Mutating a minibinder against a Pseudomonas SMI1/KNR4 family protein

The starting design was a 92-residue minibinder that set its strands and second helix against loops and a helix of its target, an SMI1/KNR4 family protein from Pseudomonas. All structures and binding outcomes described here were predicted by computation, and none was measured in an experiment.

Target sequence: MENALNIRELINHITSAELYEGDYGSCLTDRDAILSGVDAADRDSVPADYLAFLGTFGFGDLDSALYIEDGPDKYAAIAGCEVDAYSRMYVFAGTSDGVLYAFDAGNNWSIVEIDSEIDEVRVLADNFSSFILNQLIEVKGYVDWRAEQ

Starting design: MSRRPFRLLSIDVDLEEIEDDLYDMTVYIYFKRGGEYDYVEFEDVVSEDEIDQESLKEIIKRLVAGSEIIPVERVNALLDRGRLRRVRVKRV

Here is the predicted structure of the unmutated complex.
Amino acid sequence: MENALNIRELINHITSAELYEGDYGSCLTDRDAILSGVDAADRDSVPADYLAFLGTFGFGDLDSALYIEDGPDKYAAIAGCEVDAYSRMYVFAGTSDGVLYAFDAGNNWSIVEIDSEIDEVRVLADNFSSFILNQLIEVKGYVDWRAEQ
Amino acid sequence: MSRRPFRLLSIDVDLEEIEDDLYDMTVYIYFKRGGEYDYVEFEDVVSEDEIDQESLKEIIKRLVAGSEIIPVERVNALLDRGRLRRVRVKRV
Repeated sequence: MENALNIRELINHITSAELYEGDYGSCLTDRDAILSGVDAADRDSVPADYLAFLGTFGFGDLDSALYIEDGPDKYAAIAGCEVDAYSRMYVFAGTSDGVLYAFDAGNNWSIVEIDSEIDEVRVLADNFSSFILNQLIEVKGYVDWRAEQ
Repeated sequence: MSRRPFRLLSIDVDLEEIEDDLYDMTVYIYFKRGGEYDYVEFEDVVSEDEIDQESLKEIIKRLVAGSEIIPVERVNALLDRGRLRRVRVKRV
């Protein structure tokens, strides 16, 4: 629960900043809607901490630096092209400059960073909770720096 | 060179009305390079019929052309892929 309070404070800080623009959506609890882009065989494996995050904190723009999707979707559906190596990857977030974050269903649902411009995939985290906390800290750093320019 | 030495963070557009149908446009391009945040800004004057998404994108492409600070082709590619998400309009 300490991480949940920390996450709440970070999201509030980012979305209440004077220069913040974007949409931060409502909390999501409709499992069928959230998982509509996930193959039926994979739905029970979608990380519970990600689903809990959507239900507790919502989804959307965390400044223009990061966005959290309202559910996971196949890489091909997001990118508009098939890449065999990414066929088991479900995108759940991304950045303004085209980096995508996905769960790799082929590797214990670990979180990967997909940068198609340099053709790299990198494992960032074993679970969503550590991923999102690190990302929120980084976005807060950017928002604070920008406010002082 | 390491992974992605340049990371584009946002393209922000401020439009401030100075007369009927005329706006001061300021474009901020925020980025991270070498572990540090920075930005560049560009200015123009635009009319009411130029503040739609496609017009703004074309104006930004012209404003950034020739920049030695930001990778212009990266900015142009981003503008071609999506919408400007951070456009603020102040009217008098």

The binder's first strand made backbone hydrogen bonds to target loop residues Ser64, Ser96 and Asp97. Binder Tyr30, Tyr37 and Tyr39 rested on the target helix bearing Tyr142 and Trp145, while binder arginines paired with acidic side chains around the site.

Trial 1 introduced Arg7Asn, Leu8Tyr and Arg88Met, and the variant was expected to fall far short of the starting design in binding. In the first strand, binder Arg7 and Leu8 had lain against target Asp97, while binder Arg88 had formed a salt bridge with target Glu21. The variant could not be placed reliably, and no single mutation could be blamed.

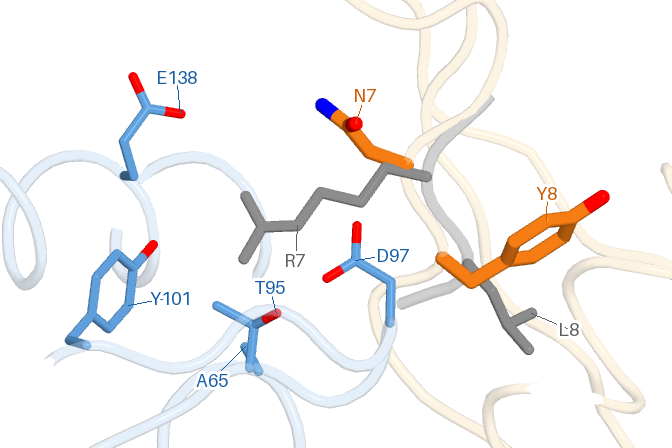
Binder Arg7Asn and Leu8Tyr near target Ala65, Asp97 and Glu138, with old side chains gray, new ones orange and target residues blue. Only one of the repeated predictions is pictured each time, with dashes for its possible hydrogen bonds; the description keeps to bonds found in a majority of the models.

In trial 2, grafting Arg7His and Leu8Asn onto the starting design greatly loosened its predicted grip. No dependable binding arrangement emerged. This pointed again to the strand beside target Asp97, perhaps because asparagine favors strands less than leucine and offers less nonpolar surface.

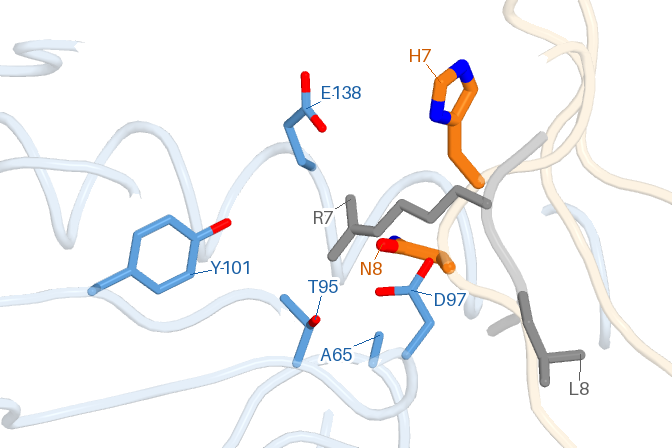
Binder Arg7His and Leu8Asn, overlaid on the earlier pose near target Ala65, Asp97 and Glu138.

Trial 3 assessed Arg3Tyr, Lys32Trp and Tyr37Met, and modelled binding was weaker than that of the starting design. The mutations removed the charge that paired with target Glu120 and the ring that lay on target Gly141, Tyr142 and Trp145. Either loss, or the bulky tryptophan, could have mattered, but the variant's placement was too uncertain to tell.

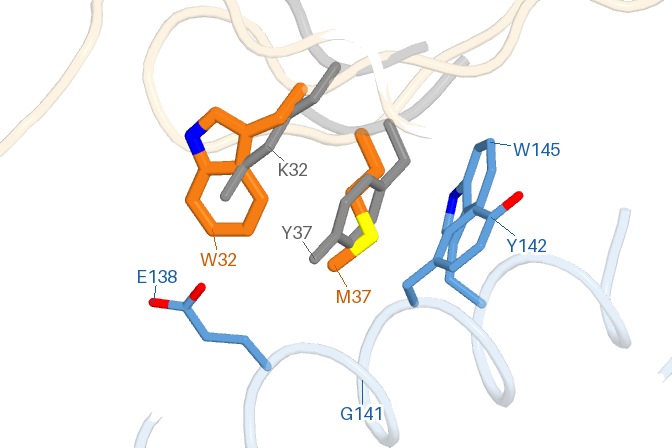
Binder Tyr37Met and Lys32Trp with target Glu138, Gly141, Tyr142 and Trp145.

Trial 4 combined Leu9Phe and Asp12Tyr, and all told the variant was predicted to bind far more strongly. Binder Leu9 had leaned on target Tyr142, and the larger phenylalanine reached target Glu138 as well. Nearby, binder Arg7 gained a hydrogen bond to target Gln135 and a salt bridge to Glu138. Binder Tyr12 made no lasting contact, so better packing by the phenylalanine seemed the likelier cause, though neither mutation was tested alone. Both were carried forward.

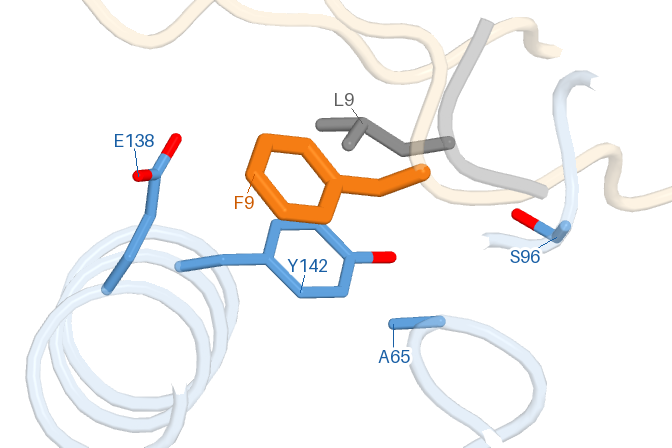
Binder Leu9Phe among target Ala65, Ser96, Glu138 and Tyr142.

Given Arg86Gly, the variant in trial 5 was expected to surpass the best design so far. This binder loop arginine had formed salt bridges with target Glu21 and Asp63, but it also sat near the like charge of target Arg146. Glycine instead made a backbone hydrogen bond to Glu21, and binder Tyr12 now engaged target Leu19 and Glu21. Relief of repulsion or a more flexible loop may have outweighed the lost salt bridges. The mutation was kept.

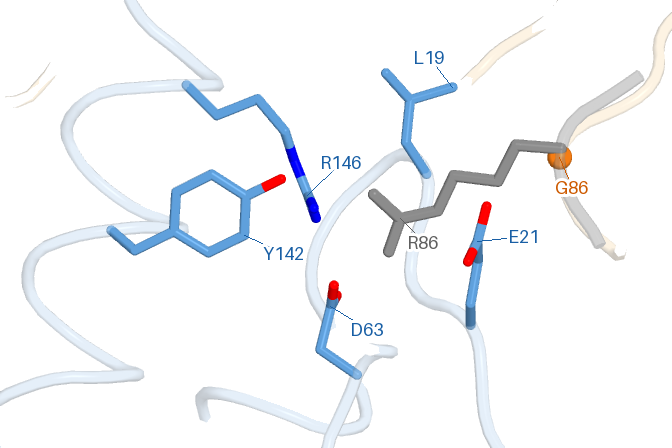
Binder Arg86Gly near target Leu19, Glu21, Asp63 and Arg146.

In trial 6, adding Asp14Phe, Asp38Leu and Arg81Gly to the best design so far sharply weakened its computed hold. Of the replaced residues, only Arg81, in the binder's second helix, had been substantially engaged, pairing with target Asp61 and resting on target Tyr67. With no trustworthy pose for the variant, the cause remained open.

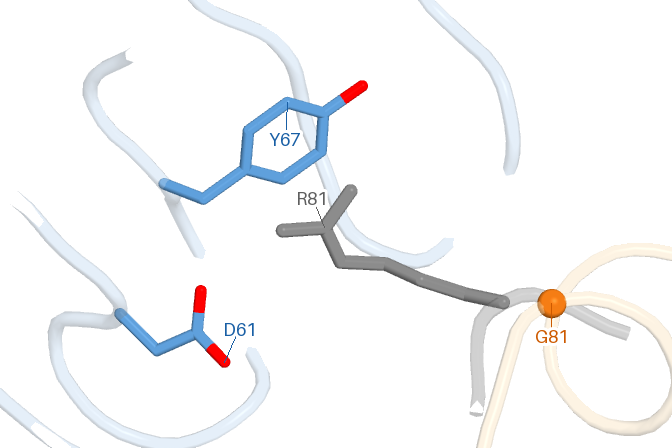
Binder Arg81Gly, overlaid on the earlier pose beside target Asp61 and Tyr67.

Trial 7 examined Phe6Gln with Arg81Tyr, and predicted binding was weaker than that of the best design so far. Neither new side chain held a stable contact, and binder Arg4 lost its salt bridge to target Asp97. Tyrosine could not replace the arginine's charge pairing with target Asp61, which plausibly contributed.

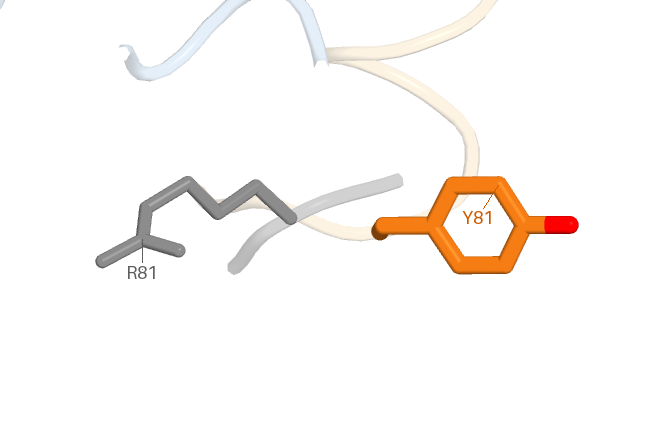
Binder Arg81Tyr, with the old binder overlaid on the new pose and no target residue close enough to draw.

Trial 8 paired Lys32Leu with Asp38Leu, and overall the variant was modelled to bind far more weakly. The binder adopted a different pose. Its Lys32, in the second strand, had formed a salt bridge with target Glu138, whereas Leu32 merely grazed target Arg122, and binder Leu38 found no regular partner. This trial alone could not separate the two mutations.

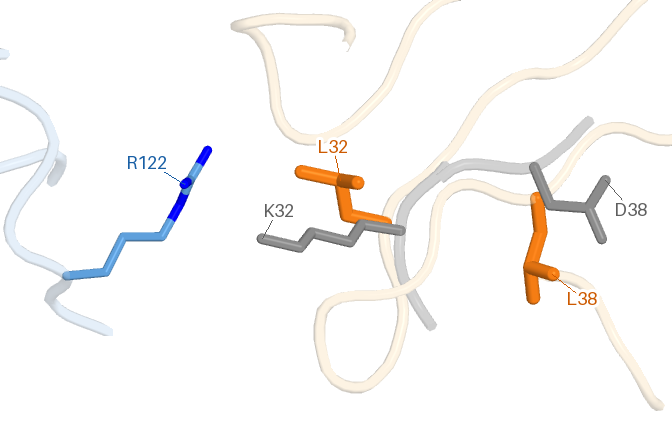
Binder Lys32Leu and Asp38Leu with target Arg122, the old binder overlaid on the new pose.

With Asp38Leu alone, the variant in trial 9 was expected to bind far less well than the best design so far. No reliable pose remained. Binder Asp38, in the third strand, had only brushed target Trp145, so its contacts did not explain the loss. It may have helped position its neighbors, Tyr37 and Tyr39. This mutation could have been enough to account for trials 6 and 8.

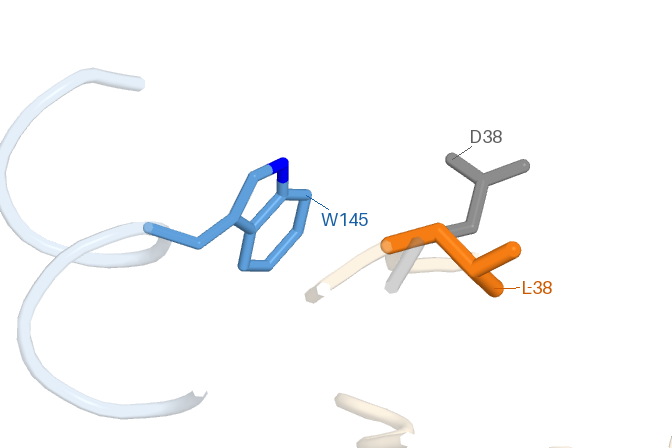
Binder Asp38Leu, overlaid on the earlier pose beside target Trp145.

In trial 10, grafting Glu16Asp and Asp38Leu onto the best design so far greatly loosened its modelled grip. Binder Glu16 had made no persistent target contact, and shortening it did not restore a credible pose in the presence of Leu38.

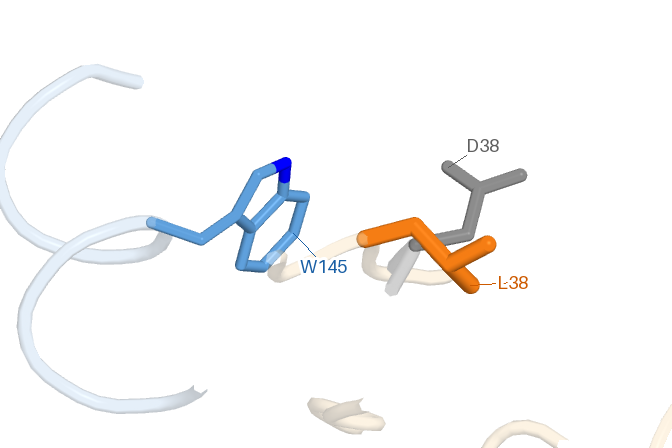
Binder Asp38Leu and target Trp145, with this variant placed on the earlier pose.

Trial 11 assessed Lys32Leu alone, and predicted binding was about on par with the best design so far. Leucine still lay against target Glu138, and binder Arg7 picked up a salt bridge to that residue, possibly compensating for the missing lysine. The charge at binder position 32 thus seemed dispensable, which further implicated Asp38Leu in trial 8. The mutation was not kept.

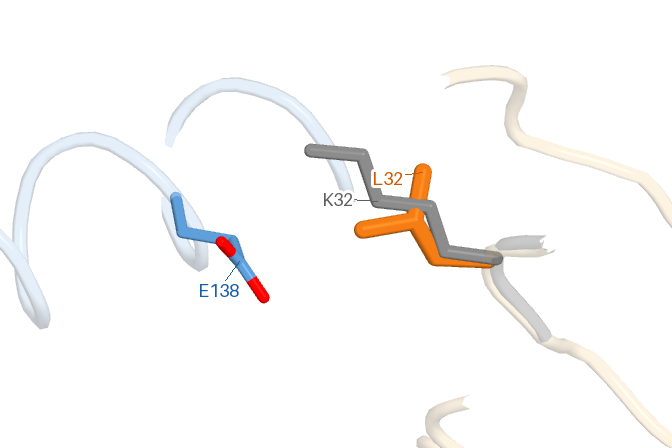
Binder Lys32Leu beside target Glu138.

Trial 12 joined Asp38Leu to Arg74Lys, and all told the variant was computed to bind far more weakly. From the second helix, binder Arg74 had hydrogen bonded to the backbone of target Asp97 and paired with target Asp115. The variant had no convincing placement, but Asp38Leu alone had done the same, so the lysine could not be judged.

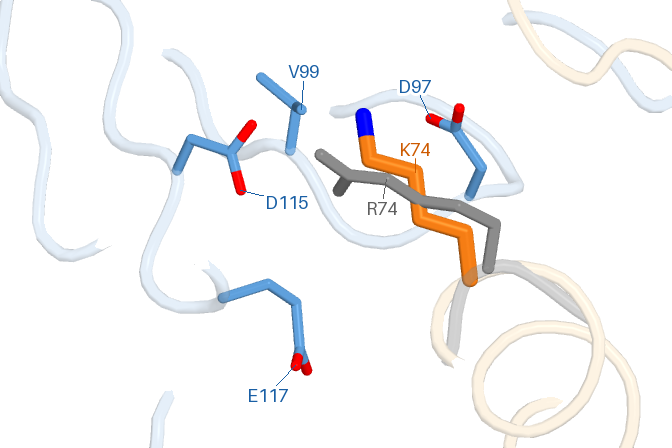
Binder Arg74Lys, overlaid on the earlier pose near target Asp97, Val99, Asp115 and Glu117.

Given Glu41Arg, Gly66Glu and Leu78Lys, the variant in trial 13 was expected to bind better than the best design so far. In the second helix, binder Lys78 preserved the leucine's packing and backbone bond with target Ser96, adding hydrogen bonds to Ser96 and the backbone of target Ser64. A long side chain with a polar tip seemed suited to these loops. Binder Arg41 and Glu66 had no consistent target contacts, though indirect effects were possible. All three mutations were carried forward.

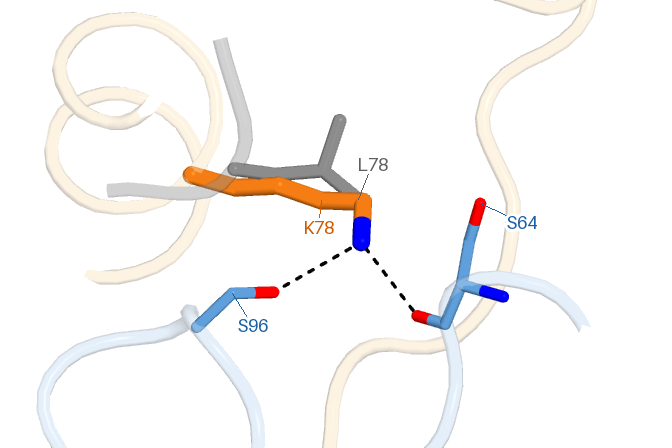
Binder Leu78Lys with target Ser64 and Ser96.

In trial 14, adding Ser2Tyr, Arg7Glu and Arg74His to the best design so far greatly reduced its predicted hold. Binder Arg7 had bonded to target Ala65, Gln135 and Glu138, whereas glutamate put a negative charge beside Glu138. Binder His74 made a hydrogen bond to target Asp115 in place of a salt bridge, and binder Tyr2 retained a hydrogen bond to target Arg122. Poorer charge matching was a likely cause.

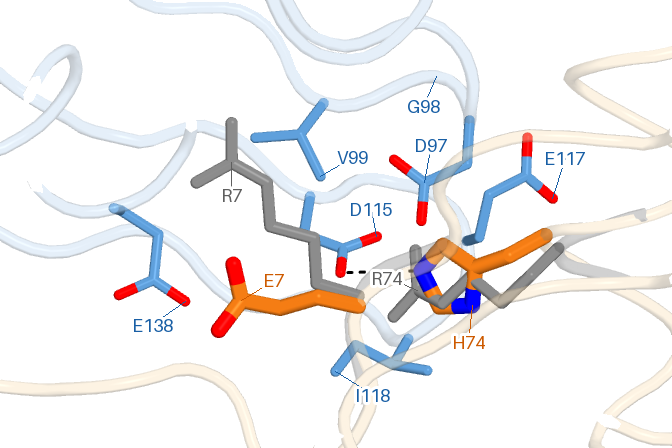
Binder Arg74His and Arg7Glu with target Asp97, Asp115, Glu117 and Glu138.

Trial 15 examined Arg7Phe, Ala77Leu and Arg81Val, and modelled binding was weaker than that of the best design so far. Binder Phe7 only skimmed target Asp97, and binder Val81 touched target Ser96 but lacked the arginine's contact with target Tyr67. Binder Leu77 added packing against target Glu117, apparently too little to offset the lost polar bonds.

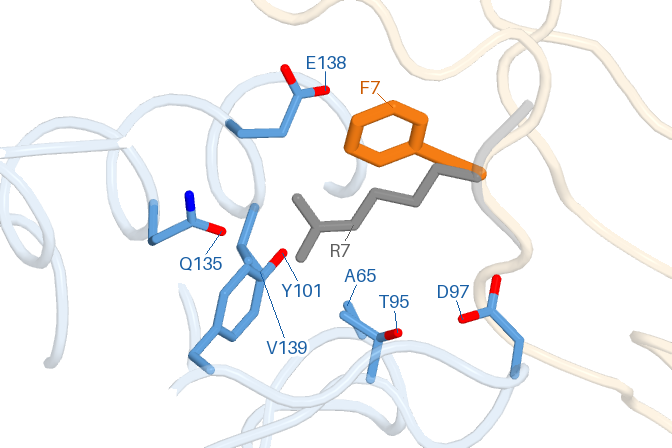
Binder Arg7Phe near target Ala65, Asp97, Gln135 and Glu138.

Trial 16 combined Phe6Leu and Phe9Asp, and the variant was predicted to bind far more weakly. It settled into no dependable pose. Binder Phe6 had hardly met the target, but Phe9 had nestled against target Ala65 and Tyr142. Replacing that ring with a negative charge near target Glu138 was the more probable cause.

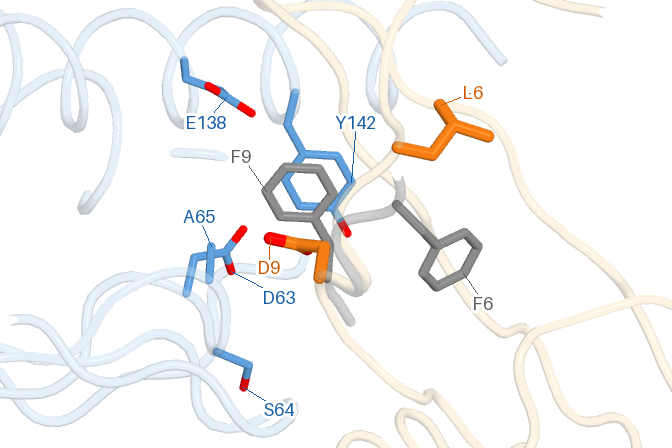
Binder Phe9Asp and Phe6Leu, overlaid on the earlier pose near target Ala65, Glu138 and Tyr142.

The best design overall came from trial 13. It carried Leu9Phe, Asp12Tyr, Glu41Arg, Gly66Glu, Leu78Lys and Arg86Gly, had a confidently modelled interface, and was predicted to bind far better than the starting design.

Final design: MSRRPFRLFSIYVDLEEIEDDLYDMTVYIYFKRGGEYDYVRFEDVVSEDEIDQESLKEIIKRLVAESEIIPVERVNAKLDRGRLRGVRVKRV

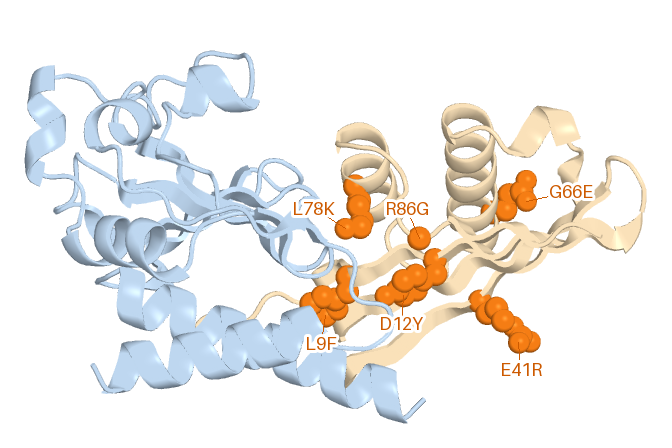
The final complex, with the target pale blue, the binder pale orange and side chains that differ from the start as orange spheres.

Against this target, the predictions favored aromatic side chains on the helix bearing Tyr142 and Trp145, supplied by binder Phe9, Tyr30, Tyr37 and Tyr39. They also favored positive charges facing acidic residues: binder Arg7 at target Glu138, and binder Arg4 and Arg74 around target Asp97 and Asp115. Binder Leu8 supplied a backbone bond to target Asp97, while long hydrogen bond donors, binder Lys78 and Arg81, suited the surface around target Ser96. Beside target Glu21, the preferred binder had Tyr12 and a small Gly86.

The predictions argued against acidic residues at binder positions 7 and 9, against disturbing the strand at positions 7 and 8, and against leucine in place of Asp38, despite its slight contact. Only the preferences for Gly86 and Asp38, and the tolerance of Leu32, rested on single mutations. The others were inferred from combined mutations and modelled contacts.